# Fitting a minibinder to a bacterial helix-turn-helix protein

The binder covers a largely helical surface of a bacterial DNA-binding helix-turn-helix (HTH) domain-containing protein. Leucines, isoleucines, valines and a tyrosine line this surface, with charged side chains scattered along its borders. Structures and outcomes alike are computed rather than measured, so every effect on binding is a prediction.

Target sequence: MATLMNNDIRDLYSLVDLRLDNIAEKILLSKVNDDDEVYSKILSHVEDIFIQAALKISGNNISKAARLLGINRNTLSKKLRVSEHSAR

Starting minibinder, 94 residues: SSPPLRFLDELERKSPEAAFFFLLIVKWQRDNGMPEEEVARTVAGLMEAFREARKFKSAEELLKYLLEKLGIEDPELRNLIKGFVDFIMEAAAQ

A model of the two together, with the target as the first chain:
Amino acid sequence: MATLMNNDIRDLYSLVDLRLDNIAEKILLSKVNDDDEVYSKILSHVEDIFIQAALKISGNNISKAARLLGINRNTLSKKLRVSEHSAR
Amino acid sequence: SSPPLRFLDELERKSPEAAFFFLLIVKWQRDNGMPEEEVARTVAGLMEAFREARKFKSAEELLKYLLEKLGIEDPELRNLIKGFVDFIMEAAAQ
């Protein structure tokens, strides 16, 4: 069973990008006529991942992180304040 | 089919959002070159969390338990696991 888990991880690795694309399409199609609360929650989690990665790469330099993300510094600062308020 | 692939199919049926975050976790681990044994432990932990979600009173409680059990400190990975936990807890409440 442990050796099957390792092979299964390799199978997941080979399929992960395709399955992500397919699931993202399913989520959007299922929400076409609903409000976008679920879509917005997913985007918020993904956005936080990229913001944290940019801060890590930039040594917590907001201006450098904003350039990495392709957004202006004020936009990033606003997102960090919103994320801080939502952390509760 | 293999246990993790069957898990993914079941997870997608119950919470496509949780399945999305599960796949992001797997992708992050692959892209960061985590040893396959560590990846297998993380995946097994996520599968157990899904099965045991109803035993926890809140997403915060489950997340704390899971992160401590898996020894995860990286903030990017913690955020992905938070997304997974939030959605499996929503699914368990239904």
């Amino acid at each position: 069973m442990a050796t099957l888990m390792n092979n299964d991880i390799r199978d997941l690795y080979s399929l992960v990008d395709l399955r992500l694309d397919n699931i993202a399409e399913k989520i959007l199609l299922s929400k076409v006529n609903d409000d976008d609360e679920v879509y917005s929650k997913i985007l918020s989690h993904v956005e936080d991942i990229f913001i944290q990665a940019a801060l890590k790469i930039s040594g917590n330099n907001i201006s450098k992180a904003a350039r990495l993300l392709g957004i202006n510094r004020n936009t990033l600062s606003k997102k960090l304040r919103v994320s801080e308020h939502s952390a509760r | 089919s293999s246990p993790p692939l069957r898990f993914l199919d079941e997870l997608e049926r119950k919470s496509p959002e949780a399945a999305f975050f599960f796949l992001l976790i797997v992708k992050w681990q692959r892209d960061n070159g985590m040893p396959e044994e560590e990846v297998a432990r993380t995946v097994a932990g996520l599968m157990e969390a899904f099965r045991e979600a109803r035993k926890f009173k809140s997403a915060e409680e489950l997340l704390k338990y899971l992160l401590e059990k898996l020894g995860i400190e990286d903030p990017e990975l913690r955020n992905l696991i938070k997304g997974f936990v939030d959605f499996i807890m929503e699914a368990a409440a239904q």

The binder's second helix lies across the target's Leu12, Val16, Leu20, Ile23 and Ile27. Its first helix meets the target's Leu15 and Arg19, its third reaches Ile9 and Tyr13, and its fifth runs from Lys41 to Ala53. All mutations are in the binder, and each candidate is built on and compared with the current lead, initially this starting design.

## Glutamate 36 to methionine

Changing glutamate 36 to methionine raises predicted affinity. The glutamate, in the third helix, forms a salt bridge with the target's Arg10. Methionine gives up that bridge but still touches Arg10 and spreads over the target's Asn6, Ile9 and Tyr13. Covering this partly nonpolar patch appears to be worth more than the charge pair, and the candidate becomes the current lead.

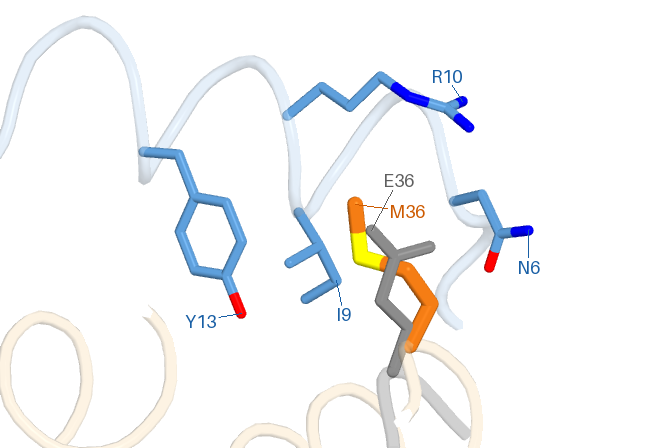
Glutamate 36 (gray) to methionine (orange), with the target's Asn6, Ile9, Arg10 and Tyr13 in blue. Only one of the repeated predictions is pictured each time, with dashes for its possible hydrogen bonds; the text goes by what most predictions agree on, which may be fewer bonds.

## Methionine 36 to serine

Taking methionine 36 to serine ranks lower. Serine only grazes the target's Asn6 and Ile9 and leaves Arg10 and Tyr13 behind. It is probably too short to cover the patch, so methionine stays.

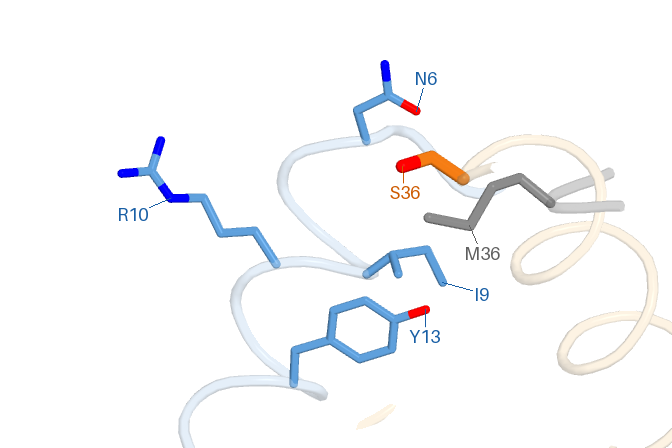
Methionine 36 to serine, beside the target's Asn6, Ile9, Arg10 and Tyr13.

## Glutamate 12 to asparagine

With glutamate 12 to asparagine, computed binding drops sharply, and the lead is kept. This first-helix glutamate pairs with both Arg19 and Lys26 of the target while resting on Ile23. A shorter, neutral amide cannot form those salt bridges, a plausible cause, although the mutant complex is too uncertain to inspect for contacts.

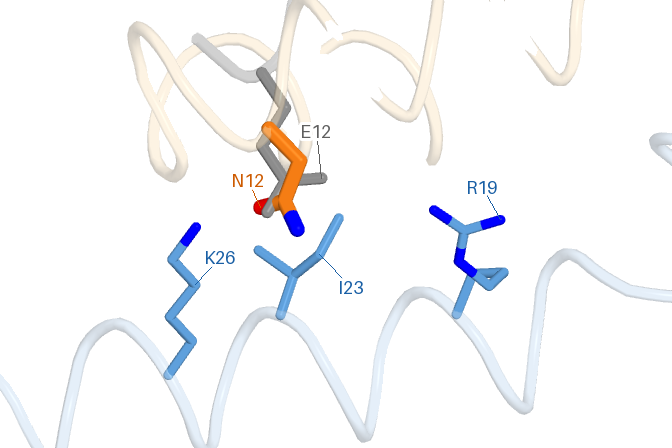
Glutamate 12 to asparagine, with the target's Arg19, Ile23 and Lys26.

## Glutamate 17 to arginine, alanine 44 to isoleucine

Together, glutamate 17 to arginine and alanine 44 to isoleucine are predicted to be beneficial. In the second helix, the glutamate simply lies against the target's Val38 and Ile42. Arginine keeps Val38, forms a salt bridge with the target's Asp36 and hydrogen bonds to the side chain and backbone of Ser30, though it comes near the like-charged Lys41. In the third helix, isoleucine extends alanine's contact with the target's Leu4 to Ala2 and Thr3. Either could contribute, and both enter the current lead.

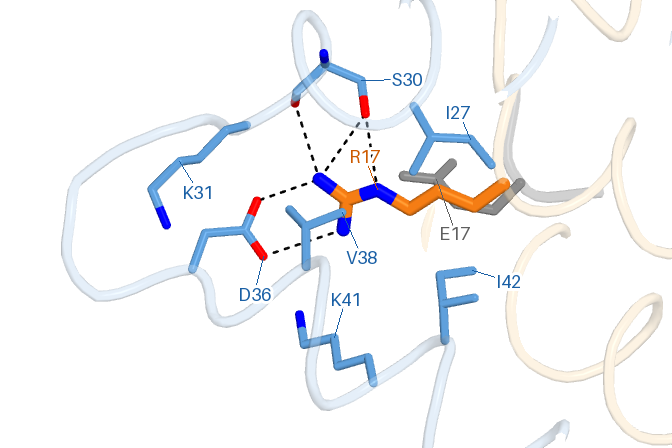
Glutamate 17 to arginine, among target residues including Ser30, Asp36, Val38 and Lys41.

## Arginine 17 to glutamate, asparagine 79 to arginine

Combining arginine 17 to glutamate with asparagine 79 to arginine ranks far lower. The reversion removes the bonds to the target's Ser30 and Asp36. In the fifth helix, the new arginine lies against the target's Ile49 and Gln52, which asparagine only brushes. The lost polar network is a likely cost, but the two effects cannot be separated. Neither mutation is kept.

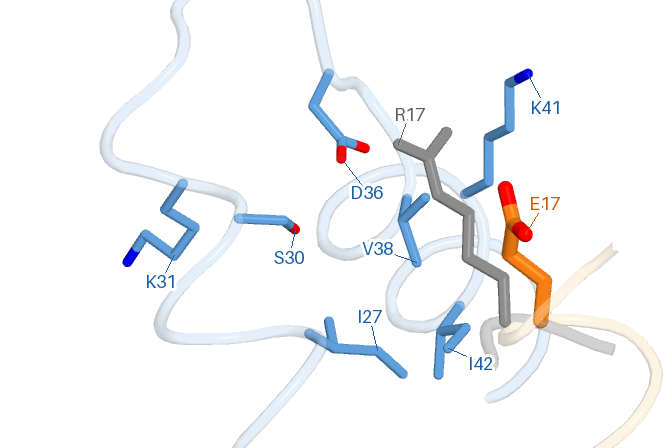
Arginine 17 to glutamate, near the target's Ser30, Asp36, Val38 and Ile42.

## Phenylalanine 20 to tyrosine

Changing phenylalanine 20 to tyrosine is expected to give a weaker binder. Both rings, on the second helix, contact the target's Leu20, Ile23, Ile27, Ile42 and Val46. That pocket is entirely aliphatic, so I suspect the added hydroxyl loses water without finding a hydrogen-bond partner. Phenylalanine remains.

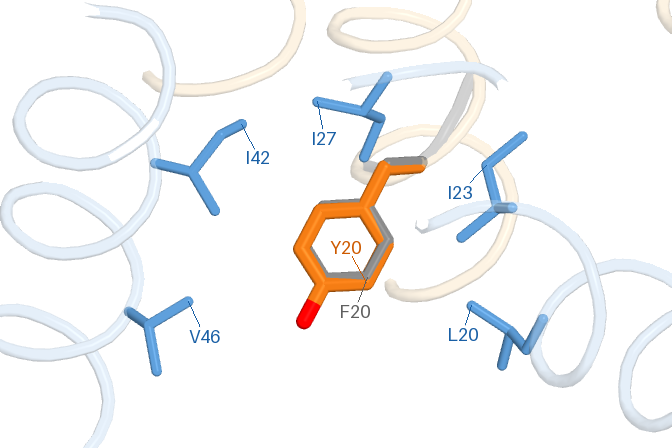
Phenylalanine 20 to tyrosine, amid the target's Leu20, Ile23, Ile27, Ile42 and Val46.

## Aspartate 9 to arginine, phenylalanine 20 to proline, isoleucine 44 to methionine

Predicted affinity falls steeply with aspartate 9 to arginine, phenylalanine 20 to proline and isoleucine 44 to methionine, and all are dropped. No reliable binding arrangement emerges, so any explanation rests on chemistry. Arginine replaces the first-helix aspartate that pairs with the target's Arg19, while proline removes the pocket-filling ring and may distort its helix. Methionine's effect at the target's N-terminus is unknown.

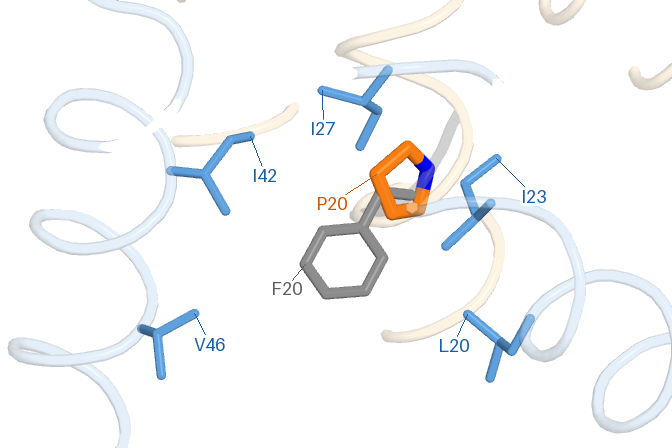
Phenylalanine 20 to proline, with the target's Leu20, Ile23, Ile27, Ile42 and Val46.

## Arginine 17 to asparagine

On its own, arginine 17 to asparagine is predicted to be strongly deleterious. Asparagine touches only the target's Ile42, losing Ser30, Asp36 and Val38, and the binder's neighboring Pro16 also leaves Ser30. This isolates position 17 and suggests that arginine's reach and positive charge both matter. The lead retains it.

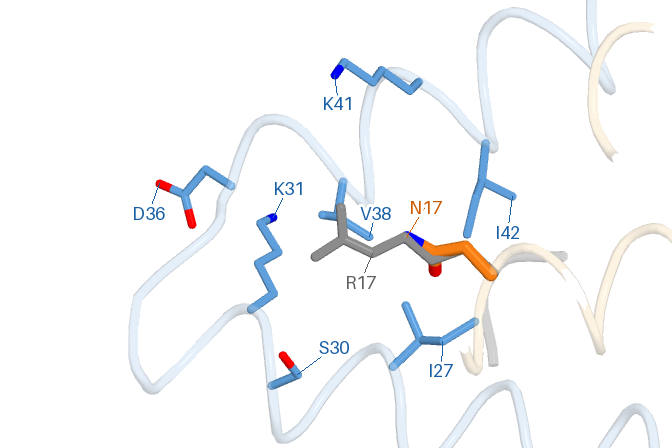
Arginine 17 to asparagine, near the target's Ser30, Asp36, Val38 and Ile42.

## Leucine 8 to phenylalanine, arginine 17 to glutamate, phenylalanine 87 to alanine

The candidate carrying leucine 8 to phenylalanine, arginine 17 to glutamate and phenylalanine 87 to alanine ranks far below the lead and is discarded. Position 8, in the first helix, trades the target's Arg19 for Leu15. Glutamate again forfeits the bonds to Ser30 and Asp36, and alanine gives up the fifth-helix ring's contacts with the target's Lys41, Ile42 and His45. Several losses may be adding up.

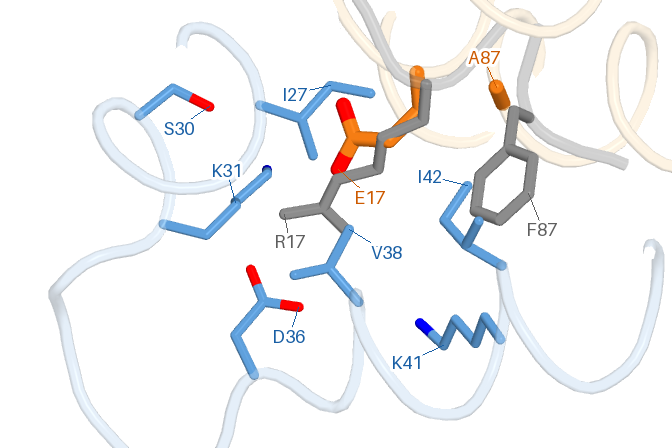
Arginine 17 to glutamate and phenylalanine 87 to alanine, with target residues including Ser30, Asp36, Lys41 and Ile42.

## Leucine 5 to isoleucine, leucine 63 to valine, phenylalanine 87 to threonine

Computed binding goes down with leucine 5 to isoleucine, leucine 63 to valine and phenylalanine 87 to threonine. In the first helix, isoleucine keeps the target's Asp11 and Leu15 but misses Leu12. Position 63, in the fourth helix, has no lasting target contact either way, and threonine fails to replace the ring's packing. The binder's Arg17 also loses its hydrogen bonds to the target's Ser30. No single cause is isolated, and the lead stands.

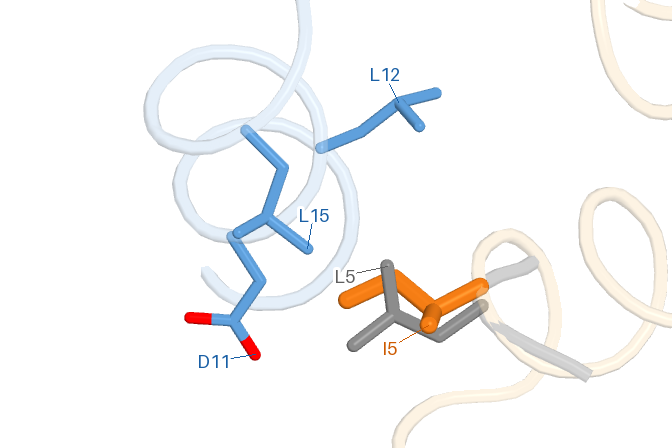
Leucine 5 to isoleucine, beside the target's Asp11, Leu12 and Leu15.

## Glutamate 12 to tryptophan, arginine 30 to phenylalanine, aspartate 74 to proline

Glutamate 12 to tryptophan, arginine 30 to phenylalanine and aspartate 74 to proline together rank lower and are set aside. Tryptophan lies over the target's Arg19, Asn22, Ile23 and Lys26 without forming salt bridges. Phenylalanine, in the second helix, touches the target's Ile9 and Tyr13 but loses arginine's bridge to Asp17 and its hydrogen bond to the Tyr13 backbone. The loop proline gives up a bridge to the target's Lys56. The added nonpolar contact apparently does not repay the lost charge pairs.

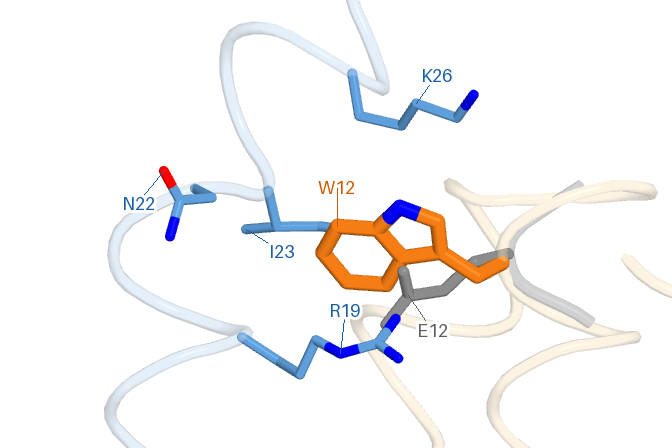
Glutamate 12 to tryptophan, with the target's Arg19, Asn22, Ile23 and Lys26.

## Leucine 5 to phenylalanine

Leucine 5 to phenylalanine lowers predicted affinity, so leucine stays. The ring keeps the target's Asp11 and Leu15 and loses Leu12, which the binder's Pro4 picks up. The ring may be too bulky here, but the contacts alone do not settle it.

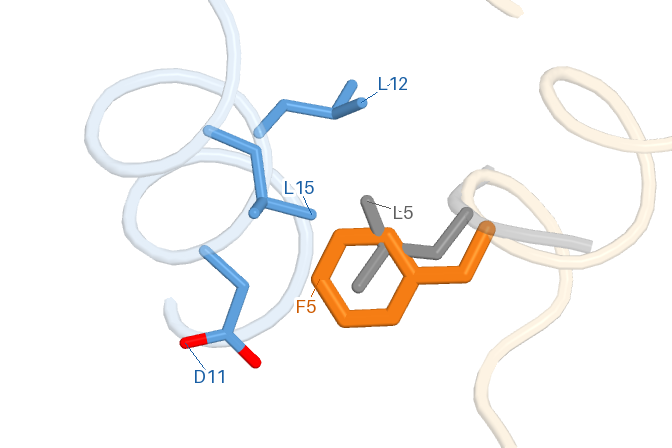
Leucine 5 to phenylalanine, beside the target's Asp11, Leu12 and Leu15.

## Isoleucine 44 to glutamate, asparagine 79 to arginine

A much weaker binder is expected from isoleucine 44 to glutamate with asparagine 79 to arginine. Glutamate still touches the target's Ala2, Thr3 and Leu4 and even adds hydrogen bonds to the latter two, while arginine rests on the target's Gln52. Desolvating a carboxylate may cost more than those bonds return. However, Arg79 has now appeared in two candidates that rank far lower and could also be responsible. Neither is adopted.

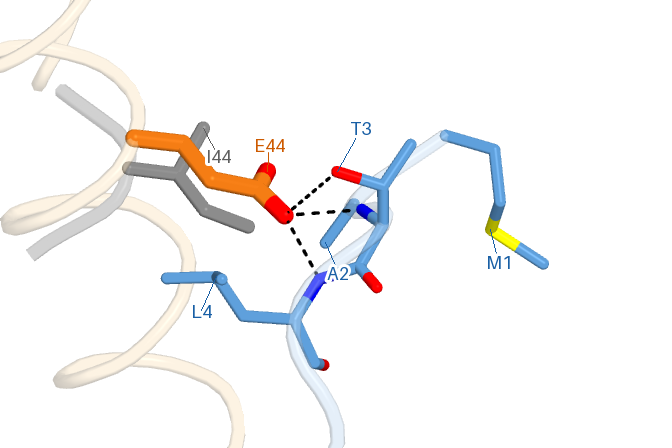
Isoleucine 44 to glutamate, by the target's Met1, Ala2, Thr3 and Leu4.

## Alanine 40 to glutamate

Alanine 40 to glutamate sends computed binding far down, and alanine is retained. This third-helix methyl group sits against the target's Ile9, whereas glutamate lies against both Ile9 and Leu4 with no positive partner. Distant bonds from the binder's Arg17 to the target's Ser30, and from Asp74 to the target's Lys56, disappear too. The larger, charged group may be shifting the whole binder.

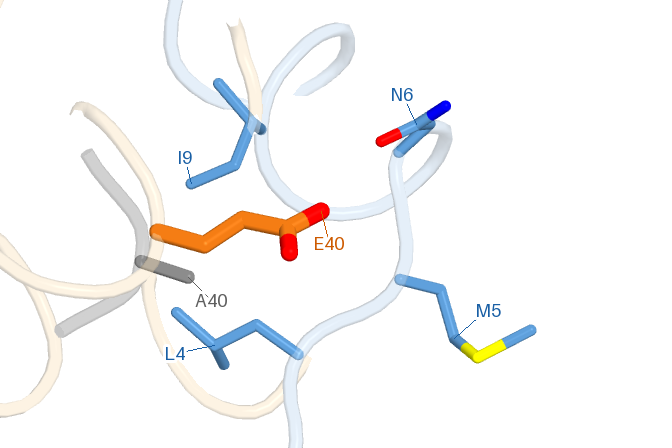
Alanine 40 to glutamate, near the target's Leu4, Met5, Asn6 and Ile9.

## Glutamine 29 to isoleucine

Glutamine 29 to isoleucine is predicted to be neutral. From the second helix, isoleucine settles against the target's Tyr13, which glutamine only skims, but the binder's Val39 loses that same tyrosine. One contact seems to replace another, and the lead is unchanged.

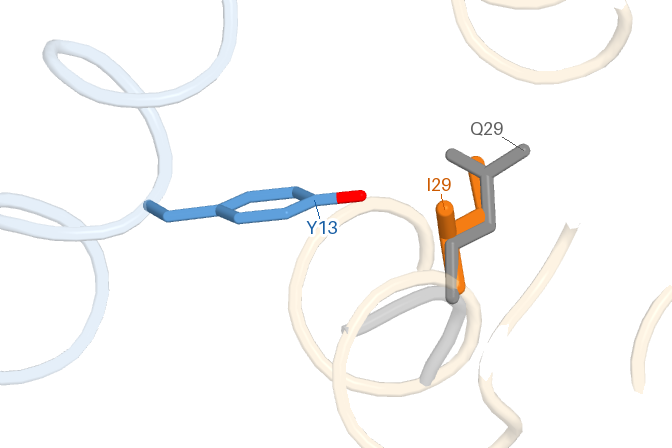
Glutamine 29 to isoleucine, next to the target's Tyr13.

## Proline 4 to valine, valine 26 to leucine

Pairing proline 4 to valine with valine 26 to leucine ranks much lower. In the first helix, valine keeps the target's Asp8 and swaps Leu4 for Met5. In the second, leucine meets the same target residues as before: Leu12, Tyr13 and Val16. Meanwhile the binder's Leu5 loses Asp11, Leu12 and Leu15 on the target, suggesting that either mutation may displace the first helix. Both are dropped.

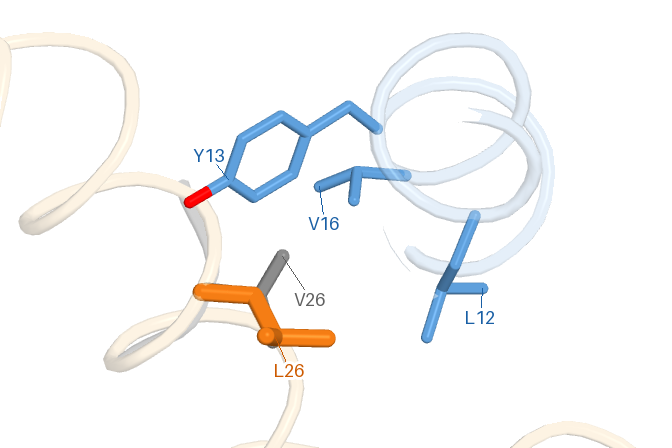
Valine 26 to leucine, against the target's Leu12, Tyr13 and Val16.

## Leucine 5 to valine, glutamine 29 to methionine, asparagine 79 to serine

With leucine 5 to valine, glutamine 29 to methionine and asparagine 79 to serine, computed binding goes up. Valine holds the target's Asp11 and Leu15 without Leu12, and methionine, like glutamine, hardly reaches Tyr13. Serine turns glancing contacts into a hydrogen bond with the target's Asp48 and packing on Ile49, which the binder's Glu76 now touches too. Serine offers the most visible explanation, though it is not tested alone. All three join the current lead.

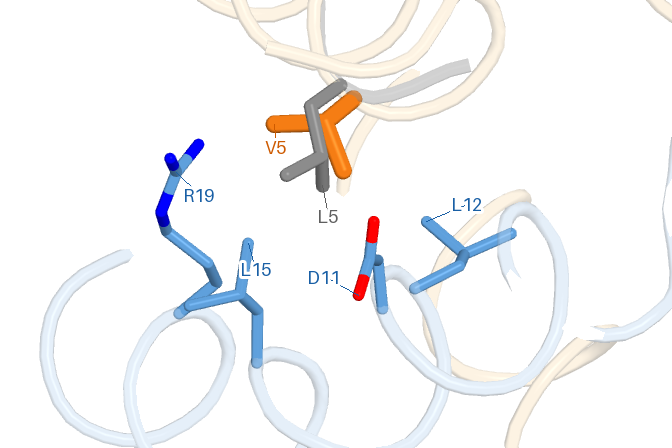
Leucine 5 to valine, with the target's Asp11, Leu12, Leu15 and Arg19.

## Leucine 23 to valine, aspartate 86 to serine

Leucine 23 to valine plus aspartate 86 to serine is predicted to be deleterious. In the second helix, valine keeps the target's Val16 and Leu20 but falls short of Arg19. In the fifth, serine loses aspartate's hydrogen bond to the target's His45. Both shortenings plausibly loosen the fit, and neither is carried forward.

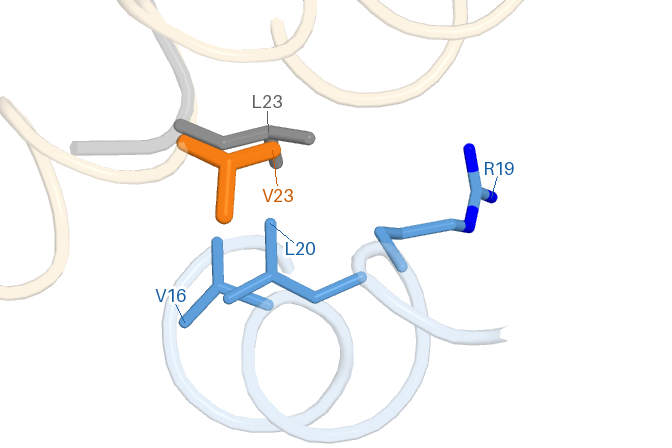
Leucine 23 to valine, beside the target's Val16, Arg19 and Leu20.

## Leucine 8 to glutamine, methionine 29 to isoleucine, lysine 82 to glutamate

Predicted affinity falls with leucine 8 to glutamine, methionine 29 to isoleucine and lysine 82 to glutamate. Glutamine largely loses the target's Arg19, and isoleucine again takes over Tyr13 from the binder's Val39. In the fifth helix, a lysine that brushes the target's His45 becomes a negative charge near Asp48. The binder's Lys27 also loses its bridge to the target's Asp17. Since Ile29 was neutral earlier, the other two mutations are likelier causes. The lead holds.

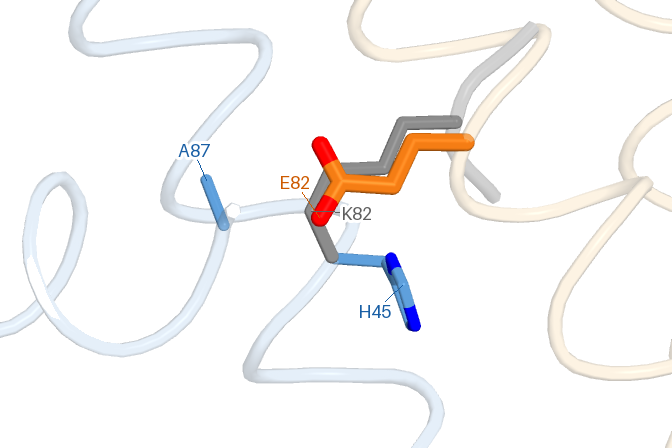
Lysine 82 to glutamate, with the target's His45 and Ala87.

## The resulting design

The best design overall carries Val5, Arg17, Met29, Met36, Ile44 and Ser79. It ranks far higher than the start, and its interface is modeled with confidence.

Final sequence: SSPPVRFLDELERKSPRAAFFFLLIVKWMRDNGMPMEEVARTVIGLMEAFREARKFKSAEELLKYLLEKLGIEDPELRSLIKGFVDFIMEAAAQ

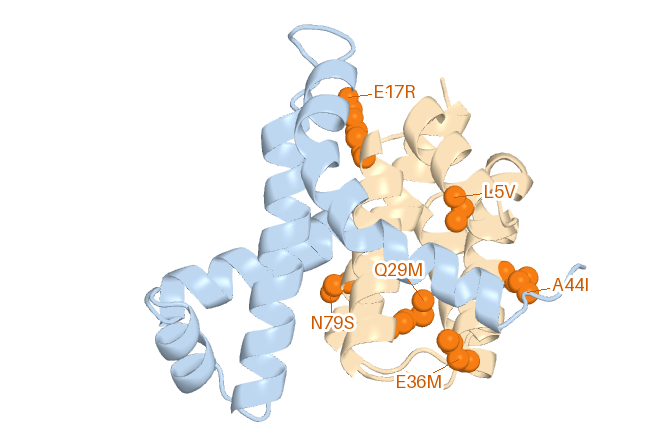
The final complex, with the target pale blue, the binder pale orange and side chains that differ from the start as orange spheres.

## What this target wants from a binder

The predictions favor a nonpolar center edged with matched charges. Binder Phe20 fills the aliphatic pocket around the target's Leu20, Ile27 and Ile42, with Leu23, Val26 and Phe87 extending the packing. Near the target's N-terminus, a long nonpolar side chain suits position 36 and a small, uncharged one suits position 40. Isoleucine at 44 and valine at 5 have support only in combination with other mutations.

At the edges, the best-supported binder residues are Arg17, reaching the target's Ser30 and Asp36, and Glu12, pairing with its Arg19 and Lys26. With less direct evidence, the models also favor binder Asp9 facing the target's Arg19, Lys27 and Arg30 facing its Asp17, Ser79 bonding to its Asp48, and Asp86 bonding to its His45.

The predictions argue against a hydroxyl on the ring at binder position 20, glutamate at 40, an aromatic ring at 5, and short, neutral replacements at 12, 17 or 36. Extra contacts alone are a poor guide, since computed binding can go down even as new hydrogen bonds appear.